Biochemist: The target is a bacterial DNA-binding transcriptional regulator of the ArsR family.

Target sequence: MNHITMNHATSMQADAADQVFAALGDATRRAIVKLVAQGPQSVSALATALGVTLTAISQHLRVLQTCGLLRTRKVGRVRMCELDGQGLDVLAQWVTINRRMWEQRFDALDAMLQENPEGK

Starting binder: SGRMRDAFESFFDRLDAKVEKVREEKGDSEPVEFAYLLYQIEAFDIAEAFAERLEEAIEEGEEEEIEEIEEEFEEALEELEEAFDEFLEEQ

In silico complex, binder last:
Amino acid sequence: MNHITMNHATSMQADAADQVFAALGDATRRAIVKLVAQGPQSVSALATALGVTLTAISQHLRVLQTCGLLRTRKVGRVRMCELDGQGLDVLAQWVTINRRMWEQRFDALDAMLQENPEGK
Amino acid sequence: SGRMRDAFESFFDRLDAKVEKVREEKGDSEPVEFAYLLYQIEAFDIAEAFAERLEEAIEEGEEEEIEEIEEEFEEALEELEEAFDEFLEEQ
Repeated sequence: MNHITMNHATSMQADAADQVFAALGDATRRAIVKLVAQGPQSVSALATALGVTLTAISQHLRVLQTCGLLRTRKVGRVRMCELDGQGLDVLAQWVTINRRMWEQRFDALDAMLQENPEGK
Repeated sequence: SGRMRDAFESFFDRLDAKVEKVREEKGDSEPVEFAYLLYQIEAFDIAEAFAERLEEAIEEGEEEEIEEIEEEFEEALEELEEAFDEFLEEQ
């Protein structure tokens, strides 16, 4: 059923989901979104908080902006990052898929535990 | 035993219930919706790290290590849930 449902998604919806999955496969980008969810952050504050260069943060932010999770704007001389709600539904879909995937992974782990021959 | 599975499912059930309560009392909030999803993603990271440790301990037959891994996993999820509670109280 999930395969059939995904096939009825528009090509734009499928492309957006792929971009979000790729963007959130990186732990640094997940940390960036968590920090910005607490409130708008300057680009320099993000670099300091995560211990990375401004160049590295800028590259991460470009990916997150492209998939619609964050946006930036200049406020005076400072570049600020804030949440962009365009990607919220796609992010929710990604999370739902991963919750189901983890249910299956735990089923496999439980089966491995039951294969212990000395536990009989 | 499914001890890690039970902790994982309980964590998500409690997160779901907390967000539903916030939605009912305060309506929709972009920061809350993003945090709800991001804390679930963090739980996936925790699960990945602990699943790798568990698989290795199972293959080596280390029953005491398996129990330690399961307990530490429960504690990690409890700490994550506490952090989410603190976020919600600031909203």

Structural biologist: Every structure and outcome here is a computed prediction, and real binding may differ.

Biochemist: What does P31A/E33K do to the binder?

Structural biologist: Predicted binding is essentially unchanged. Both sit early in binder helix 2. A31 rests on target A37, which proline only grazed, and K33 leans on target L88 as glutamate did, suggesting that charge matters little there. The starting design remains the current lead.

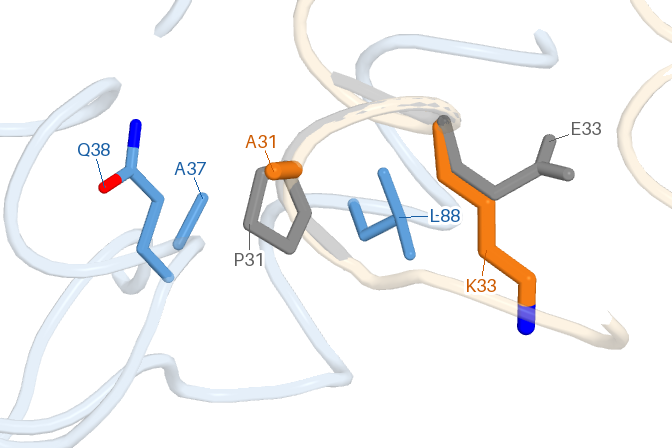
P31A/E33K near target A37, Q38 and L88, with the old binder overlaid on the new pose, old side chains gray, new ones orange and target residues blue. These views use one predicted model apiece and draw its polar contacts as dashes; the description keeps to bonds found in a majority of the models.

Biochemist: And A47S/E55Q, farther along that helix?

Structural biologist: It is a comparable predicted binder, so neither change is kept. S47 retains alanine's contact with target W102 and adds F106, while Q55 lies against target L109 and M112 just as glutamate did.

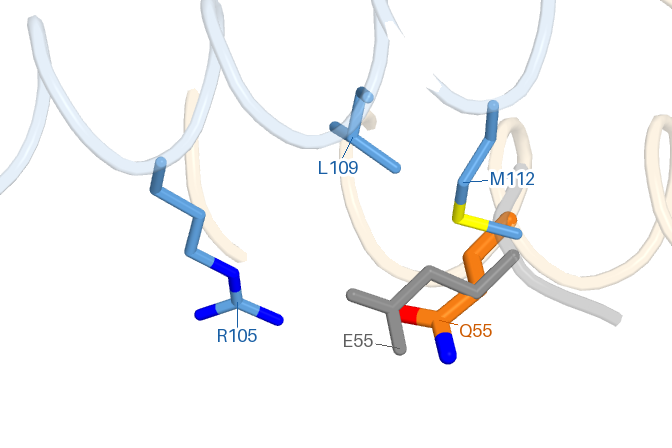
E55Q with target R105, L109 and M112.

Biochemist: What about A51G/E63A?

Structural biologist: Predicted binding holds level, and the current lead stays. Removing the methyl at binder 51 gives up contact with target W102, leaving a faint brush with L109. Position 63, in binder helix 3, has no lasting target contact with either side chain.

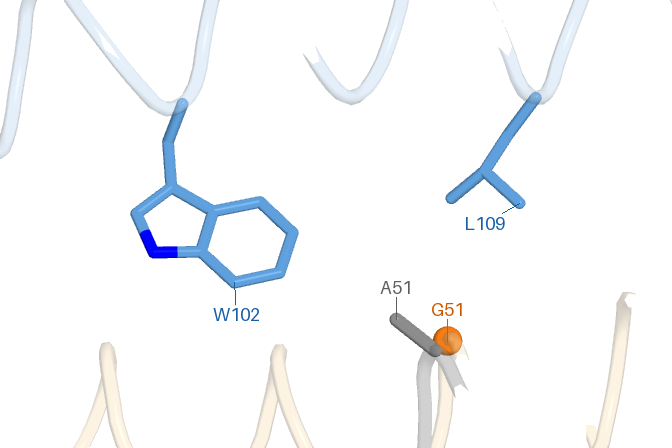
A51G with target W102 and L109.

Biochemist: How does R5D/L37F/A51V/E59K fare?

Structural biologist: About the same in predicted binding, so it is set aside. In binder helix 1, D5 loses arginine's salt bridge to target D107 and puts negative charge near D107 and D110. Meanwhile F37 adds target L88, V51 adds F106 and L109, and K59 makes no stable contact. Extra packing may offset the repulsion.

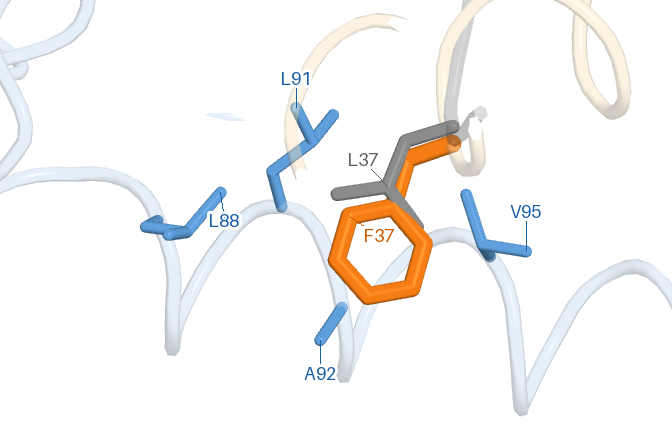
L37F with target L88, L91, A92 and V95.

Biochemist: And E42P/F44Y/L54F/E55D?

Structural biologist: Predicted binding is far weaker, and all are dropped. P42 loses the salt bridge to target K34, and a mid-helix proline probably strains the backbone. Y44 trades packing on target V95 for a hydrogen bond to its backbone. F54 gains target L113, while D55 leaves L109 and M112 to pair with R105. The proline is a suspect, but nothing isolates it.

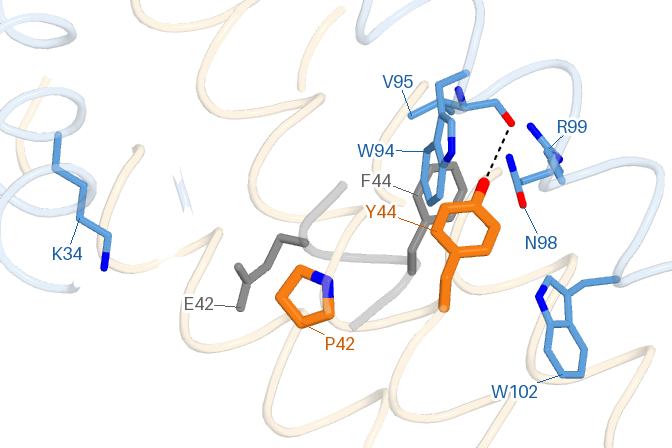
F44Y/E42P with target K34, W94, V95, N98, R99 and W102.

Biochemist: What happens with R5S/E33M?

Structural biologist: Predicted binding hardly moves, leaving the current lead in place. S5 gives up the salt bridge to target D107 but still touches F106 and hydrogen bonds to D110. M33 keeps target L88. That salt bridge looks dispensable.

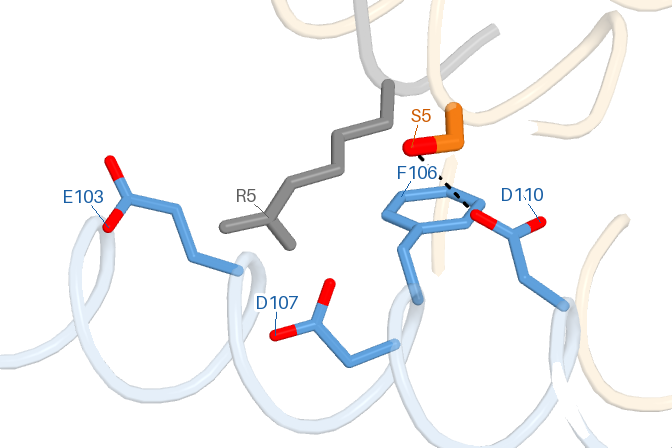
R5S with target E103, F106, D107 and D110.

Biochemist: And F44S/F87V?

Structural biologist: That is a poorer predicted binder and is not kept. Binder F44 lay across target W94, V95, N98, R99 and W102, whereas serine offers only hydrogen bonds to N98 and W102. F87, in binder helix 3, scarcely reached the target and V87 has no stable contact, so lost packing at 44 is the likelier cause.

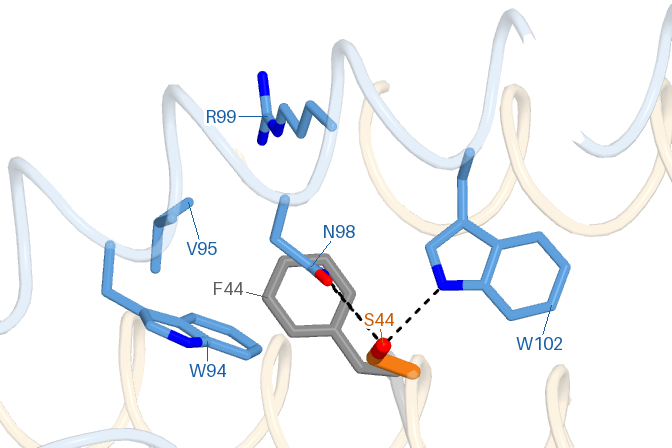
F44S with target W94, V95, N98, R99 and W102.

Biochemist: What does E42Q/F44W give?

Structural biologist: Weaker predicted binding, so the current lead stands. Neutral Q42 loses the salt bridge to target K34. W44, despite its size, keeps target W94 and W102 but loses V95, N98 and R99. Its ring may fit poorly, though either change could be responsible.

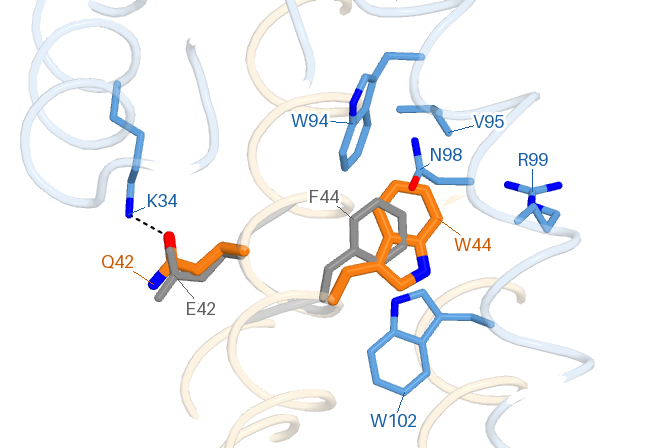
F44W/E42Q with target K34, W94, V95, N98, R99 and W102.

Biochemist: How about Q40W/F44H/A51I/E55V?

Structural biologist: Predicted binding is much as before, and none is carried forward. H44 hydrogen bonds to target N98 and W102 but leaves V95 and R99. W40 loses glutamine's hydrogen bond to R99 yet covers target W94, V95, N98 and R99, perhaps compensating. I51 adds target R105, and V55 retains only M112.

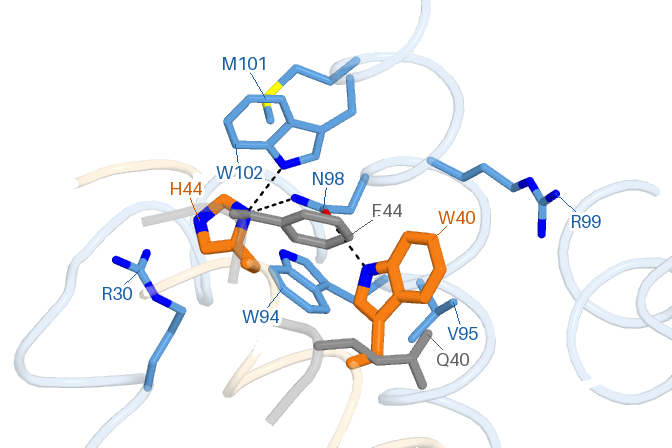
F44H/Q40W with target R30, W94, V95, N98, R99 and W102.

Biochemist: And P31S/L37F?

Structural biologist: Neither a better nor a poorer predicted binder, so the current lead stays. S31 hydrogen bonds to the backbone of target A37, and F37 again adds target L88 to L91, A92 and V95. Leucine apparently serves this hydrophobic patch well enough.

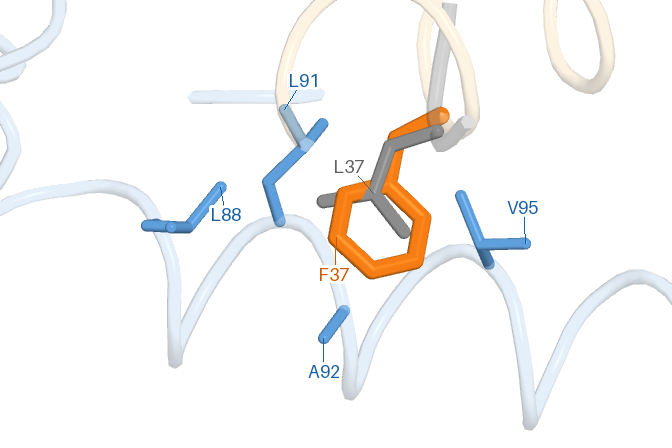
L37F with target L88, L91, A92 and V95.

Biochemist: What comes of R5K/F44L/A51G/I58R?

Structural biologist: Predicted binding is stronger, and this becomes the current lead. K5 preserves the salt bridge to target D107. L44 keeps target W94, V95, N98 and R99 while releasing W102, which G51 only skims. R58 holds target L113 but loses M112. Elsewhere, binder P31 settles onto target A37. Smaller side chains around W102 may let the helix seat better, but A51G was neutral in an earlier pairing, and no single change can take the credit.

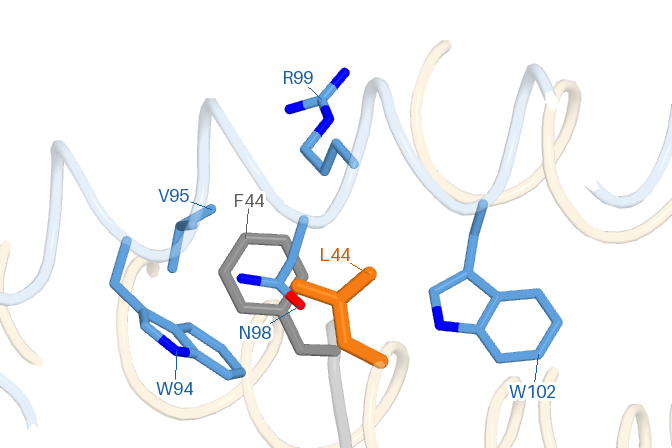
F44L with target W94, V95, N98, R99 and W102.

Biochemist: On that background, what does P31A/A47S do?

Structural biologist: It is a far poorer predicted binder and is discarded. In the current lead, P31 touches target A37 and Q38, and binder A47 touches target W102 and F106. The variant has no reliable docked arrangement, so contacts cannot explain the drop. Each change was tolerated in an earlier round.

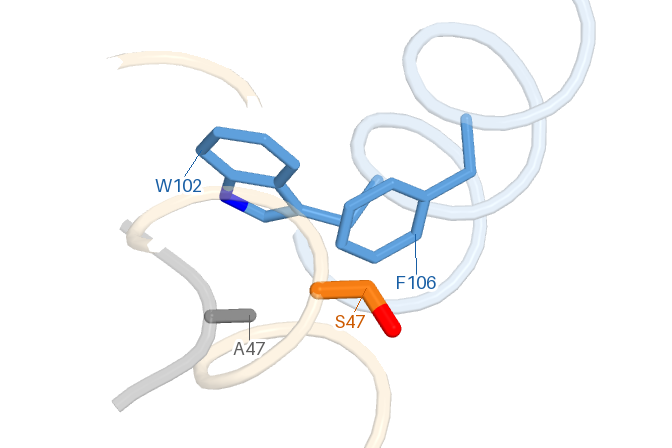
A47S with target W102 and F106, the variant overlaid on the earlier design's pose.

Biochemist: And E30L/G51M?

Structural biologist: Predicted binding weakens, so both are dropped. L30 keeps target L83 and adds G85, and M51 reaches target W102, R105, F106 and L109. However, binder P31 loses target A37 and Q38, and L44 loses V95. Long methionine might lever the helix away, although valine and isoleucine were tolerated there in other combinations.

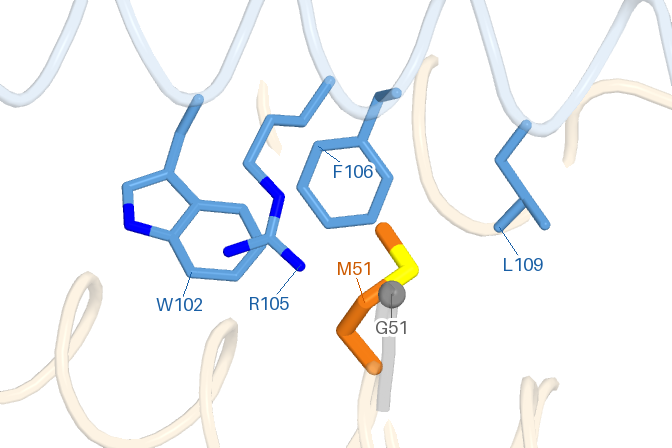
G51M with target W102, R105, F106 and L109.

Biochemist: What about G2Y/F34M?

Structural biologist: The result is a poorer predicted binder, and the current lead holds. Near the binder's N terminus, Y2 loses glycine's backbone hydrogen bond to target D110. M34 keeps target A37 and L88 and gains L83, but leaves V33 and K34, which the phenyl ring covered. Either loss could matter.

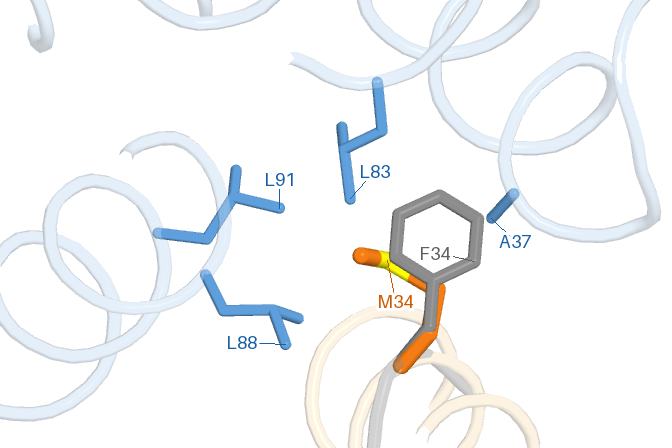
F34M with target A37, L83, L88 and L91, the old binder overlaid on the new pose.

Biochemist: How does E30P/A47S turn out?

Structural biologist: Stronger predicted binding makes it the current lead. Binder position 30 shifts from target L83 to A37, and proline generally suits the start of a helix. S47 touches target W102 and F106 just as alanine did. That points toward P30, though it is not tried alone.

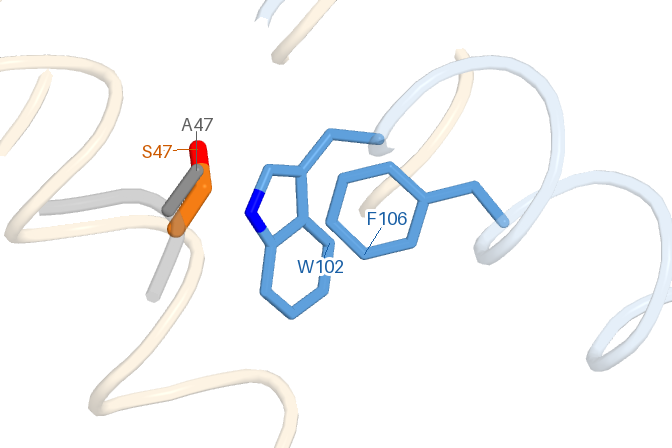
A47S with target W102 and F106.

Biochemist: And E9S/P31A on top of that?

Structural biologist: This is a better predicted binder and takes over as the current lead. A31 still rests on target A37 and Q38 and adds a backbone-to-backbone hydrogen bond with A37, plausibly using the amide hydrogen that proline lacks. S9 just grazes target E103, where glutamate had no lasting contact, and binder F8 gains target R99. A31 and S47 fared badly together before, so their effect seems to depend on context, perhaps P30.

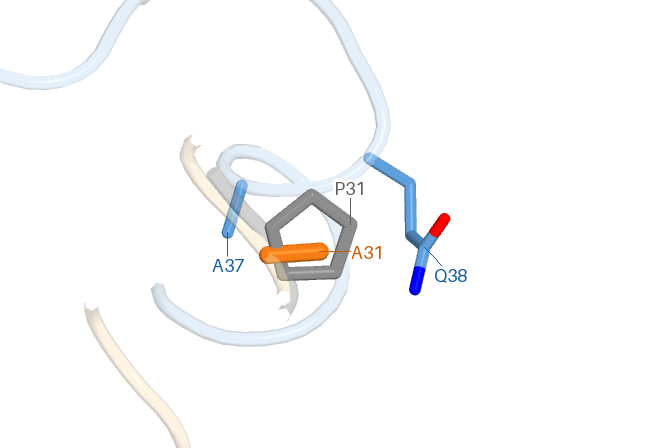
P31A with target A37 and Q38.

Biochemist: What does F8E/A31I do?

Structural biologist: Predicted binding is weaker, so neither is kept. Binder F8 spanned target R99, W102, E103 and F106, while glutamate retains only F106 and brings charge to an aromatic surface. Bulkier I31 touches target K34 and A37 but loses Q38 and the backbone hydrogen bond. Both probably contribute.

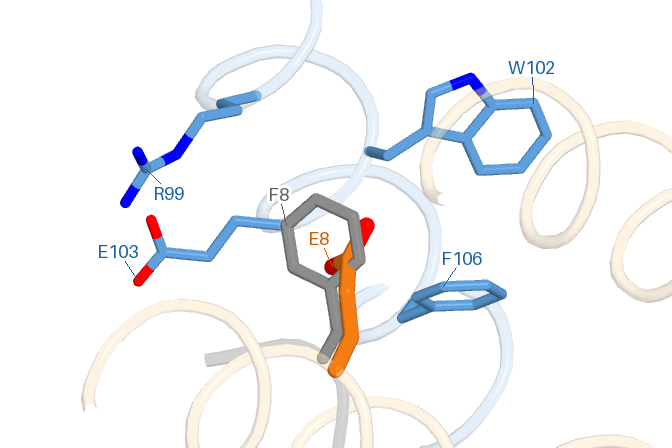
F8E with target R99, W102, E103 and F106.

Biochemist: And F8V/F12L/Y36R/S47Y?

Structural biologist: Predicted binding is far weaker, and the current lead stays. Binder F8 and F12 both lay on target R99, Y36 grazed it, and S47 sat against target W102 and F106. The variant cannot be placed with confidence, so its contacts are unknown. Shrinking the helix 1 aromatics or crowding position 47 are only guesses at the cause.

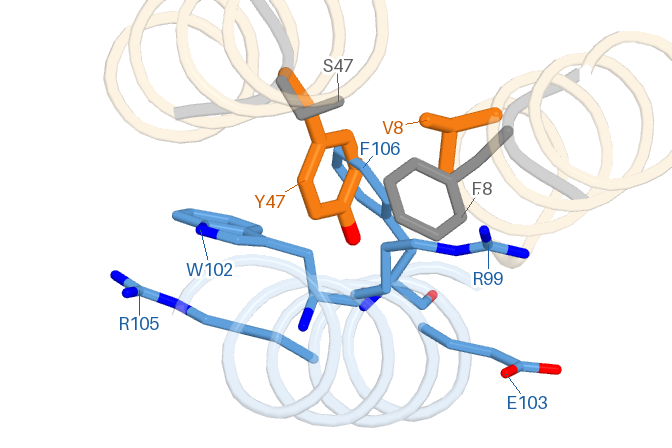
F8V/S47Y with target R99, W102, E103, R105 and F106, the variant overlaid on the earlier design's pose.

Biochemist: Which design is best overall?

Structural biologist: The current lead, carrying R5K/E9S/E30P/P31A/F44L/A47S/A51G/I58R. It is a far better predicted binder than the start, with a confidently modelled interface.

Final binder: SGRMKDAFSSFFDRLDAKVEKVREEKGDSPAVEFAYLLYQIEALDISEAFGERLEEAREEGEEEEIEEIEEEFEEALEELEEAFDEFLEEQ

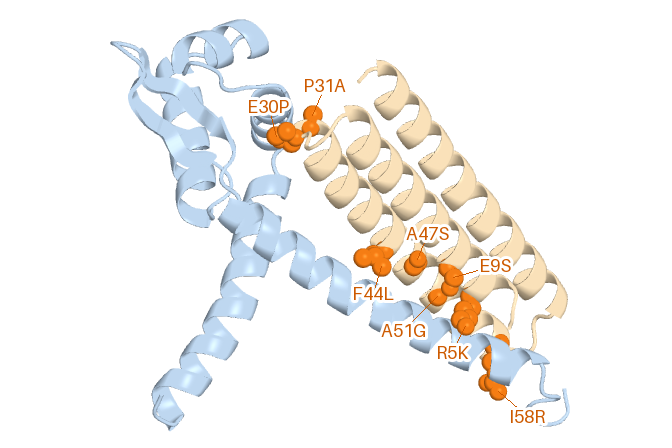
The final complex, target pale blue and binder pale orange, with side chains that differ from the start as orange spheres.

Biochemist: So what does this target want from a binder?

Structural biologist: The predictions favor hydrophobic side chains fitted along its helices. Binder F34, L37, I41 and L44 cover a surface including target V33, L88, L91, W94 and V95. Aromatic F8 lies on target W102 and F106, with M4 and F73 also on F106, and L54, R58 and I66 gather at target L113. At the polar edge, binder D16 and Q40 engage target R99, which F12 also touches.

They also favor proline at binder 30 followed by alanine, whose backbone bonds to target A37, a medium-sized hydrophobe at 44, and small residues at 47 and 51. Binder positions 5, 33 and 37 tolerate some variety.

Designs lose predicted binding when they replace F8 or F34, remove the E42 charge, especially with proline, or carry serine, tyrosine or tryptophan at 44, methionine at 51 or tyrosine at 47. Those changes always came with others, so they are tentative things to avoid. Throughout, extra contact at one position is no guarantee of stronger predicted binding, and fit along the whole helix appears to matter more.